Shaping an antibody against arsenate reductase

The starting design is an antibody Fv whose VH and VL loops rest on a patch of loops and helices in arsenate reductase from Mortierellaceae. All structures and outcomes here are model predictions, not experimental findings.

Starting design: VH: EVKLEESGGGLVQPGGSLKLSCAASGFTFPPITMSWVRQTPDKRLELVAATDVIFDTTYYPDSVKGRFTISRDRAKNTLYLQMSSLKSEDTAMYYCTRDVRRGYELTTYWGQGTLVTVSA VL: DIVMTQSQKFMSTSVGDRVTVTCKASQNVEESLAWYQQKPGQSPKGLIYSATKRESGVPDRFIGSGSGTDFTLTISNVQSGDLAEYFCQQFYTDNVTFGAGTKLELK

Target: MKPPMITIYHNPRSAVSREALRLLKQASTHQVFRVDLVQNITESPTAAQVTAICGYLGKGVPERGARMLLVPEARMAHTVAQAIEAIQADPTFLKKPLLVNWVQSRAVIADPPYIVKDFVKGVGLKAGNQ

Predicted structure:
Amino acid sequence: MKPPMITIYHNPRSAVSREALRLLKQASTHQVFRVDLVQNITESPTAAQVTAICGYLGKGVPERGARMLLVPEARMAHTVAQAIEAIQADPTFLKKPLLVNWVQSRAVIADPPYIVKDFVKGVGLKAGNQ
Amino acid sequence: EVKLEESGGGLVQPGGSLKLSCAASGFTFPPITMSWVRQTPDKRLELVAATDVIFDTTYYPDSVKGRFTISRDRAKNTLYLQMSSLKSEDTAMYYCTRDVRRGYELTTYWGQGTLVTVSA
Amino acid sequence: DIVMTQSQKFMSTSVGDRVTVTCKASQNVEESLAWYQQKPGQSPKGLIYSATKRESGVPDRFIGSGSGTDFTLTISNVQSGDLAEYFCQQFYTDNVTFGAGTKLELK
């Protein structure tokens, strides 16, 4: 069985994103989970993944999630379909750092970076005795 | 090197019409948002029209909705504001704006403005 | 409409000082806040977007802070060229709205 995986959409040019990645990797040394690092500026979630993330971020209110997922400059985007269209036109519209646990159907914008600590609570700890 | 240049302002009577233009030159990256913002004599800034380049949608505040129309000519790289049923409270300096992204960075450009005076 | 309040219309300062301009939103605008500088006889110029991010070419002595409803623009080591009017703007809604401005003047 594979360990649980947390995906991070990372901006290497952002101090906030670098600290979030550091905290995530630090947690992965104490807890048994893998880090899926996405840092290529042109790489973005698929339309289906954007739809899922909007649901996760919005906690069942996808349009709230769409707003949370986009950089504030994309202010005229109000729907999941518009979020997909924006990210497809320019992957840098994706707000980073974004953490996703696909299995648990959870997502968060890790700004401030301390949010990473709350996000990883209990992930992989069932192995226990590291 | 980059420039936004408004034109078409002038003196007009209440109920009249005017069409403003904003010519863009020197830009190497496309905008994400373009707008018209006016500055009234008391120095207050207010949005009068905006358009989104990706979704090709528009927004108008209630104060101008139905009287003002934003449009653009992509070939001429020019933004327009058609104003009709003008009122004295429409007297202002009208600026065009352009939000441009380059990677993760945003720059908002403003033109020099064109003066519209609505006076009996 | 979201009302943006800049409680001080004028602020006096001296070259080399540190000055803080405040802006309050009537409701939560998250980080969707920008700052503009306008010198006499000129059009506005972008300084800060998304509450804290400087536009390219803006000196690092301009620092934007805040989120939600309370925002500040801090100018450290004030230069004579910084004597201007400063406007905040929320862009949380499609109907972007501006503060009334704060004019920074030399003592």

Antibody residues carry a VH or VL label and are numbered sequentially along each chain; unlabelled residues are the target's. VH Ile54 and VH Phe55 lie against the helix bearing Glu85 and Ala86, while VH CDR3 reaches Arg13, Glu73 and Thr92. VL covers Arg67, Pro72, Glu73, Arg75 and His78. Each design is made from and compared with the baseline, the best so far.

Q: What do VH p.Thr58Asn and VL p.Phe91Tyr do?

A: They are expected to enhance affinity, and both enter the baseline. VL Tyr91 keeps the ring's contacts with Pro72 and Arg75 and adds Glu73, although VL Tyr49 and VL Ser50 lose their hold on that glutamate. VH residue 58 only grazes Met76 either way, so the tyrosine is the likelier contributor, but it is not tested alone.

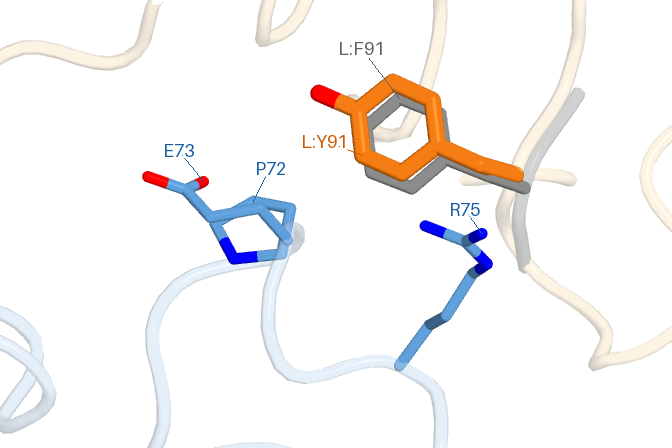
VL p.Phe91Tyr, with the old side chain gray, the new one orange, and target Pro72, Glu73 and Arg75 blue. Only one of the repeated predictions is pictured each time, with dashes for its possible hydrogen bonds; some don't hold up in repeat predictions, and the text doesn't count them.

Q: How does a design with VL p.Tyr91Asp and VL p.Asp94Gly fare?

A: Predicted binding is greatly reduced, and no reliable pose emerges. Aspartate at VL 91 replaces a packing ring with a negative charge near Glu73, which may repel it. Glycine removes the VL Asp94 side chain from a position that touches Met76 and hydrogen-bonds to His78.

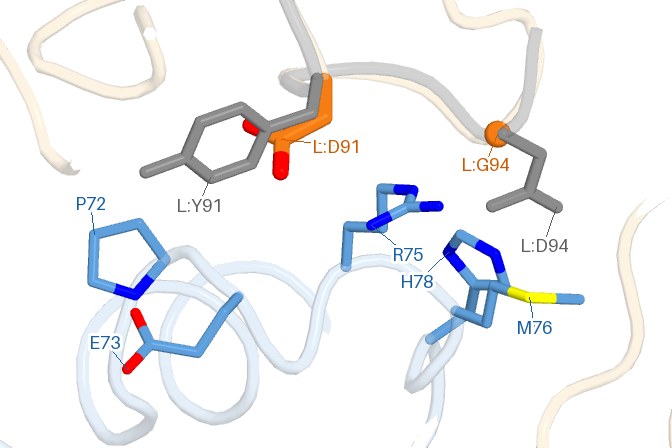
VL p.Tyr91Asp and VL p.Asp94Gly overlaid on the baseline pose, beside Glu73, Met76 and His78.

Q: What about VH p.Thr57Ile, VL p.Ser50Asp and VL p.Tyr91Glu?

A: These are predicted to be strongly deleterious. The antibody cannot be placed with confidence, but the old contacts suggest a reason: the VL Tyr91 ring is gone, and two new acids would sit near Glu73. VH Thr57 only skims Met76 in the baseline.

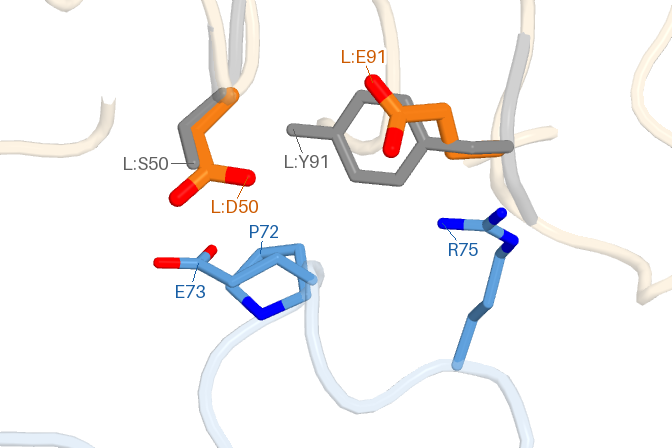
VL p.Tyr91Glu and VL p.Ser50Asp on the baseline pose, with Pro72, Glu73 and Arg75.

Q: What follows from VH p.Asp52Glu, VH p.Asp99Glu and VL p.Asp94Val?

A: The set is predicted to destabilize the complex severely. The longer acids keep their partners, VH Glu52 touching Met76 and VH Glu99 forming a salt bridge with Arg75. VL Val94 still meets Met76, but its side chain cannot hydrogen-bond to His78. That loss may matter, as may the departure of VH Ile54 from Ala86.

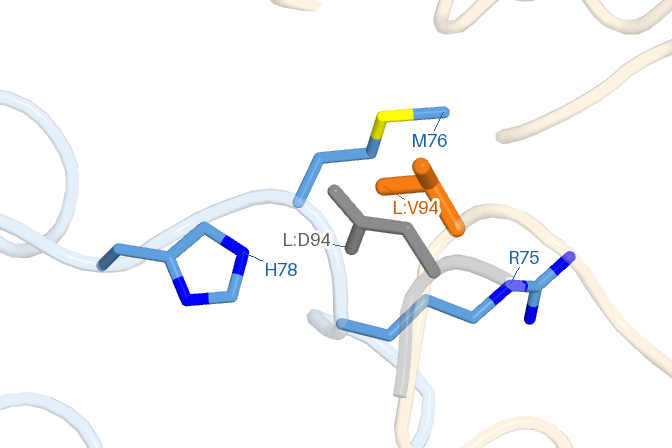
VL p.Asp94Val beside Arg75, Met76 and His78.

Q: How do VH p.Ile32Thr, VL p.Tyr92Met and VL p.Asp94Gly perform?

A: They are expected to reduce affinity sharply, and the pose is uncertain. In the baseline, VH Ile32 leans on Glu73 and Phe93, VL Tyr92 lies against Arg67, and VL Asp94 bonds to His78. Three contact points are altered together, so the blame cannot be divided.

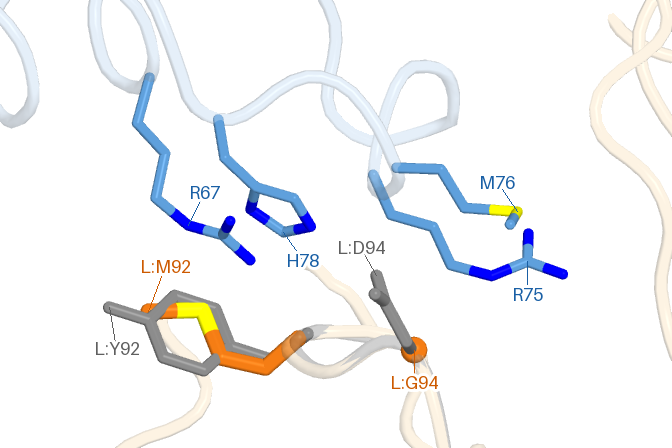
VL p.Asp94Gly and VL p.Tyr92Met on the baseline pose, with Arg67, Met76 and His78.

Q: What happens with VL p.Ser32Thr and VL p.Asp94Met?

A: Predicted binding is much reduced. VL Thr32 makes fuller contact with Pro72 and VL Ser50 regains its bond to Glu73, but VL Met94 keeps only Met76, dropping the His78 bond. VH Ile54 also leaves Glu85 and Ala86. Nonpolar bulk seems a poor substitute for aspartate at VL 94.

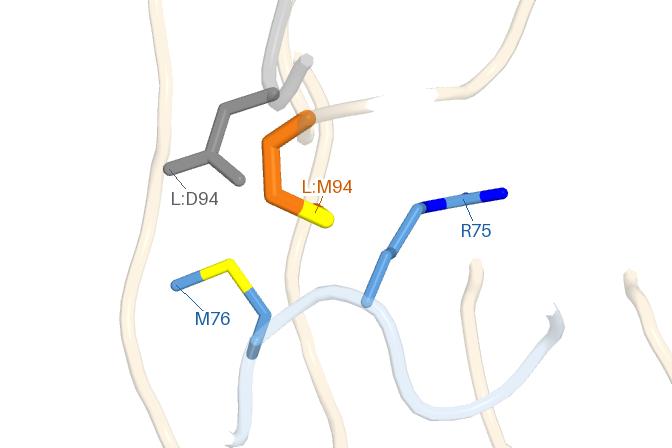
VL p.Asp94Met near Arg75 and Met76, with the earlier antibody laid onto the new pose.

Q: What comes of VH p.Asp52Ala, VH p.Arg102Glu and VH p.Leu106Tyr?

A: Predicted binding is improved, and all three are carried forward. VH Ala52 still touches Met76, perhaps suiting that nonpolar side chain better than an acid does. VH Tyr106 takes over the leucine's contact with Glu73. That glutamate gains a hydrogen bond from VL Tyr91 and packing from VL Tyr49, while losing packing from VH Ile32 and VH Arg101. VH 102 has no lasting target contact in either form, and no single change can be credited.

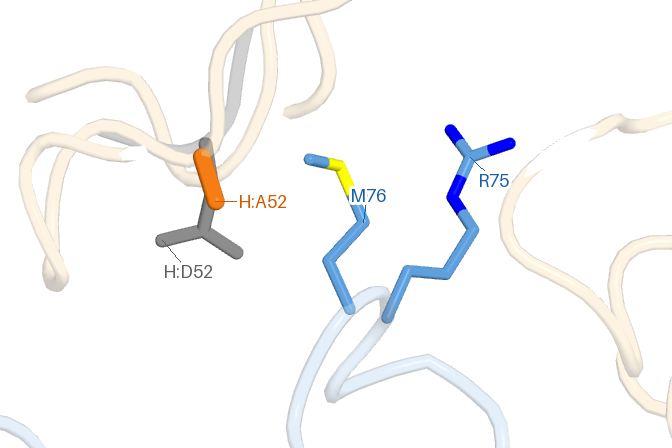
VH p.Asp52Ala beside Arg75 and Met76.

Q: What is the effect of VH p.Tyr104Phe, VL p.Tyr49Phe and VL p.Thr93Glu?

A: The combination is predicted to be roughly neutral, so the baseline stays. VH Phe104 loses the hydrogen bond to Lys96 but still nestles against Asn11, Ile41 and Thr92. VL Phe49 keeps Glu73, and VL Glu93 gives up only a faint contact with Arg67. The two rings appear to matter more than their hydroxyls.

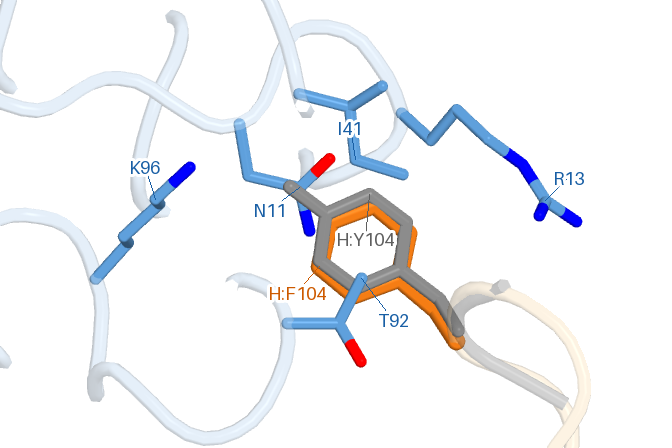
VH p.Tyr104Phe among Asn11, Ile41, Thr92 and Lys96.

Q: Where do VH p.Phe55Tyr, VH p.Arg101Glu and VH p.Tyr106Gln lead?

A: They are predicted to be highly deleterious, with no dependable pose. VH Arg101 pairs with Glu73 and hydrogen-bonds to Thr92, so reversing its charge plausibly turns attraction into repulsion. VH Gln106 also removes a ring from Glu73, and the effect of the hydroxyl at VH 55 cannot be separated out.

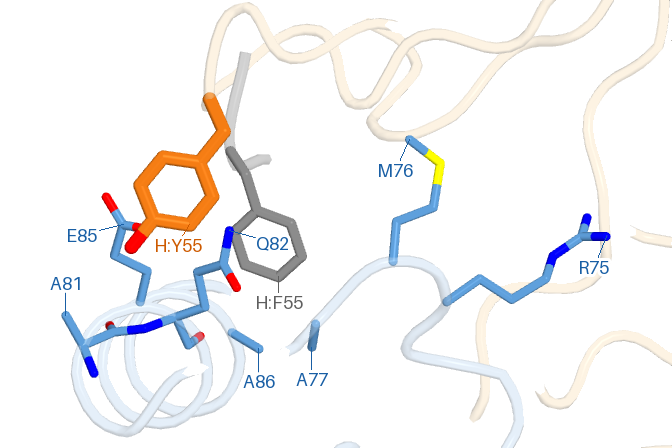
VH p.Phe55Tyr on the baseline pose, with Met76, Ala77, Gln82, Glu85 and Ala86.

Q: And VH p.Phe55Ser, VH p.Tyr106Phe and VL p.Tyr91Phe?

A: This design is expected to reduce affinity. VH Phe55 spans Met76, Ala77, Gln82, Glu85 and Ala86, whereas serine only touches Gln82 and hydrogen-bonds to the Met76 backbone. VL Phe91 loses the bond to Glu73, though VH Phe106 stays against that residue. The serine's new bond apparently does not repay these losses.

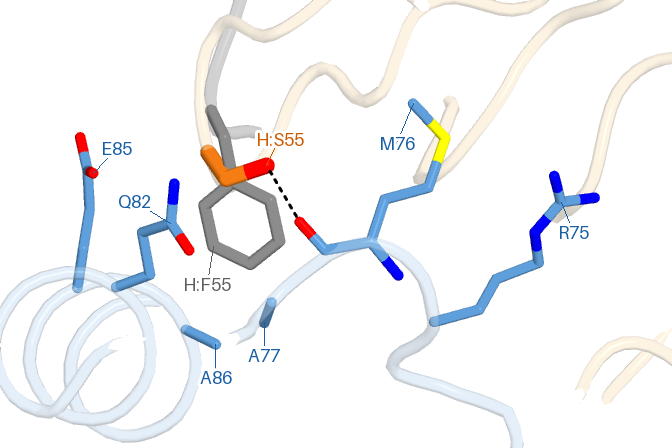
VH p.Phe55Ser beside Met76, Ala77, Gln82, Glu85 and Ala86.

Q: How do VH p.Ala50Leu, VL p.Ser32Pro and VL p.Tyr92Ile turn out?

A: They are predicted to destabilize the complex greatly. VL Pro32 settles against Pro72, but VL Ile92 loses both the packing and the backbone hydrogen bond with Arg67. VH Leu50 hardly reaches Arg75, and VH Phe55 slips off Glu85 and Ala86. Losses on both chains suggest a disturbed overall fit.

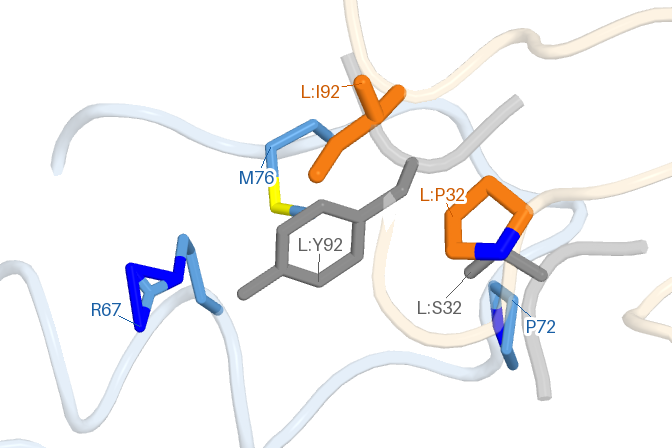
VL p.Ser32Pro and VL p.Tyr92Ile with Arg67, Pro72 and Met76.

Q: What results from VH p.Tyr106Phe, VL p.Tyr49Phe and VL p.Tyr91Asp?

A: Predicted binding is steeply reduced. Both phenylalanines keep contact with Glu73. VL Asp91 gains a salt bridge to Arg75 but loses Pro72 and the Glu73 bond, while VL Asp94 leaves Met76. A charge pair seemingly cannot stand in for the VL 91 ring.

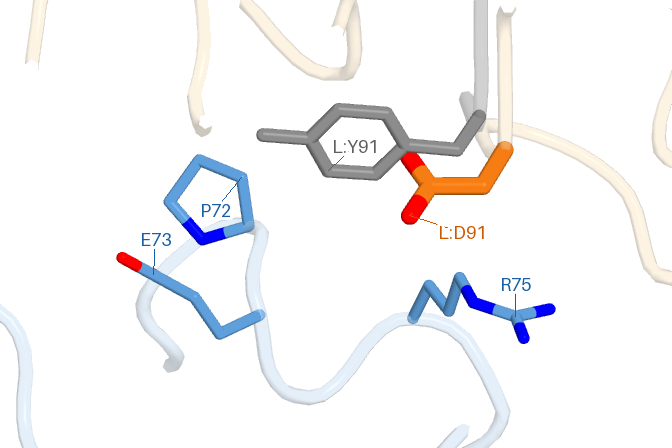
VL p.Tyr91Asp beside Pro72, Glu73 and Arg75.

Q: What if the changes are VH p.Ile32Asn, VH p.Arg101Met and VL p.Asp94Val?

A: A large drop in affinity is expected, and no trustworthy pose is found. Methionine lacks the charge and hydrogen-bond donors that VH Arg101 offers Glu73 and Thr92. VH Asn32 would put a polar group against Phe93, and VL Val94 would again forfeit the His78 bond. Any of these could contribute.

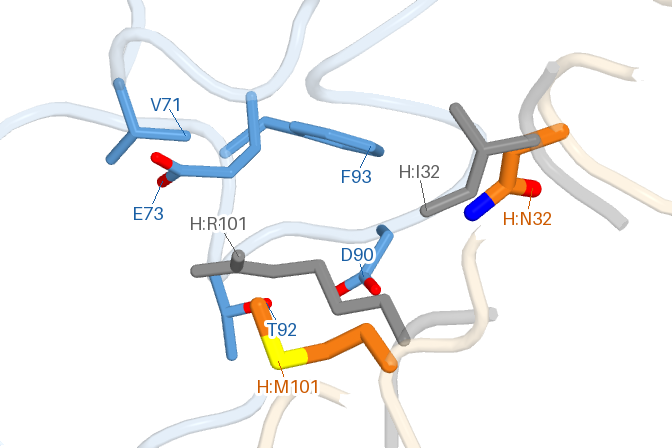
VH p.Arg101Met and VH p.Ile32Asn on the baseline pose, with Glu73, Thr92 and Phe93.

Q: What do VH p.Thr33Ile, VH p.Met34Leu and VH p.Arg101Lys do together?

A: They are predicted to stabilize the complex, and all join the baseline. VH Ile33 rests against Arg75, which threonine scarcely reaches. VH Lys101 forms its salt bridge with Asp90 instead of Glu73, keeping Phe93 and a hydrogen bond to Thr92, though not the one to its backbone. VH 34 stays off the target. The added packing, the new pairing or both may explain the gain.

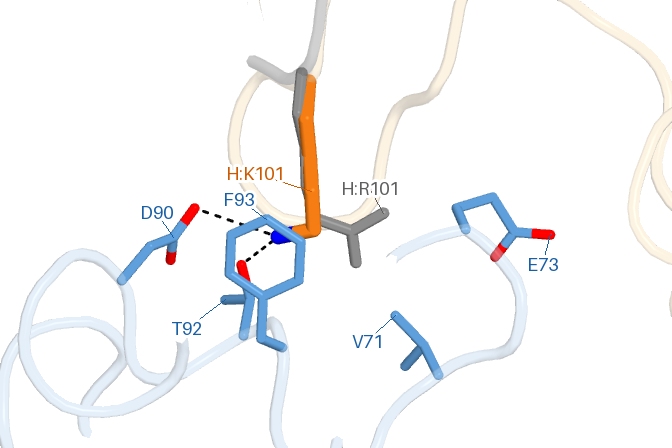
VH p.Arg101Lys among Glu73, Asp90, Thr92 and Phe93.

Q: How does VH p.Ile54Ser with VH p.Phe55Tyr fare?

A: The pair is predicted to be deleterious. VH Ser54 gives up the isoleucine's packing against Glu85 and Phe93. VH Tyr55 leaves Glu85 but hydrogen-bonds to the backbone of Ala74 and Arg75, and VH Thr57 gains a bond to Gln82. Lost nonpolar contact may outweigh these new bonds.

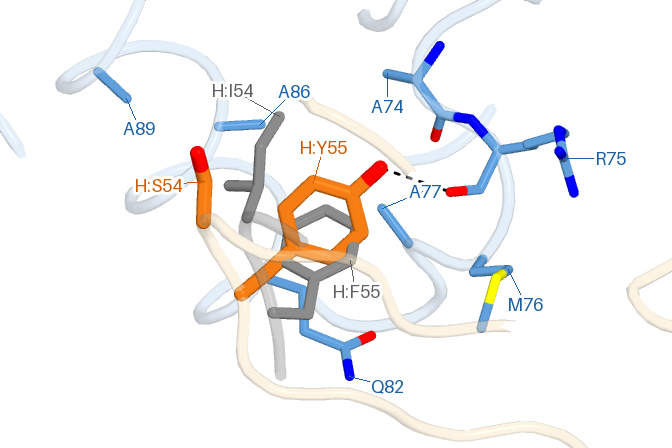
VH p.Phe55Tyr and VH p.Ile54Ser with Ala74, Arg75, Met76, Gln82 and Ala89.

The best design overall carries VL p.Phe91Tyr and the VH changes p.Thr33Ile, p.Met34Leu, p.Asp52Ala, p.Thr58Asn, p.Arg101Lys, p.Arg102Glu and p.Leu106Tyr. Its predicted binding is greatly improved over the start, and its interface is modelled with confidence.

Final design: VH: EVKLEESGGGLVQPGGSLKLSCAASGFTFPPIILSWVRQTPDKRLELVAATAVIFDTNYYPDSVKGRFTISRDRAKNTLYLQMSSLKSEDTAMYYCTRDVKEGYEYTTYWGQGTLVTVSA VL: DIVMTQSQKFMSTSVGDRVTVTCKASQNVEESLAWYQQKPGQSPKGLIYSATKRESGVPDRFIGSGSGTDFTLTISNVQSGDLAEYFCQQYYTDNVTFGAGTKLELK

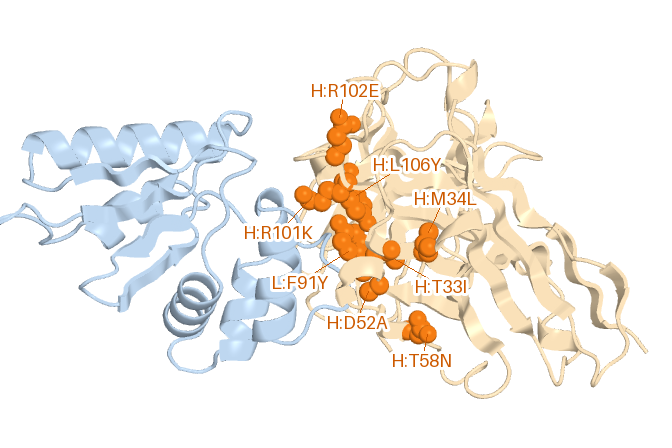
The whole final complex, with the target pale blue, the antibody pale orange, and side chains that differ from the start as orange spheres.

Against this target, the predictions favor aromatic rings around Pro72 and Glu73, with tyrosine at VL 91 and VH 106, and another tyrosine at VL 92 against Arg67. They favor nonpolar bulk at VH 54 and VH 55 over the helices, and a ring at VH 104, where the hydroxyl seems optional. The preferred polar anchors are VL Asp94 for His78 and a positive side chain at VH 101 for Glu73 or Asp90. The best design also offers Met76 a small nonpolar residue at VH 52, and meets Arg75 with VH Ile33 and VH Asp99.

Because the changes come in groups, each preference is an inference. The predictions argue against acids at VL 91 or VH 101, against replacing VL Asp94 with glycine or a nonpolar residue, and against shrinking VH 54 or VH 55 to serine, even when new hydrogen bonds appear in return.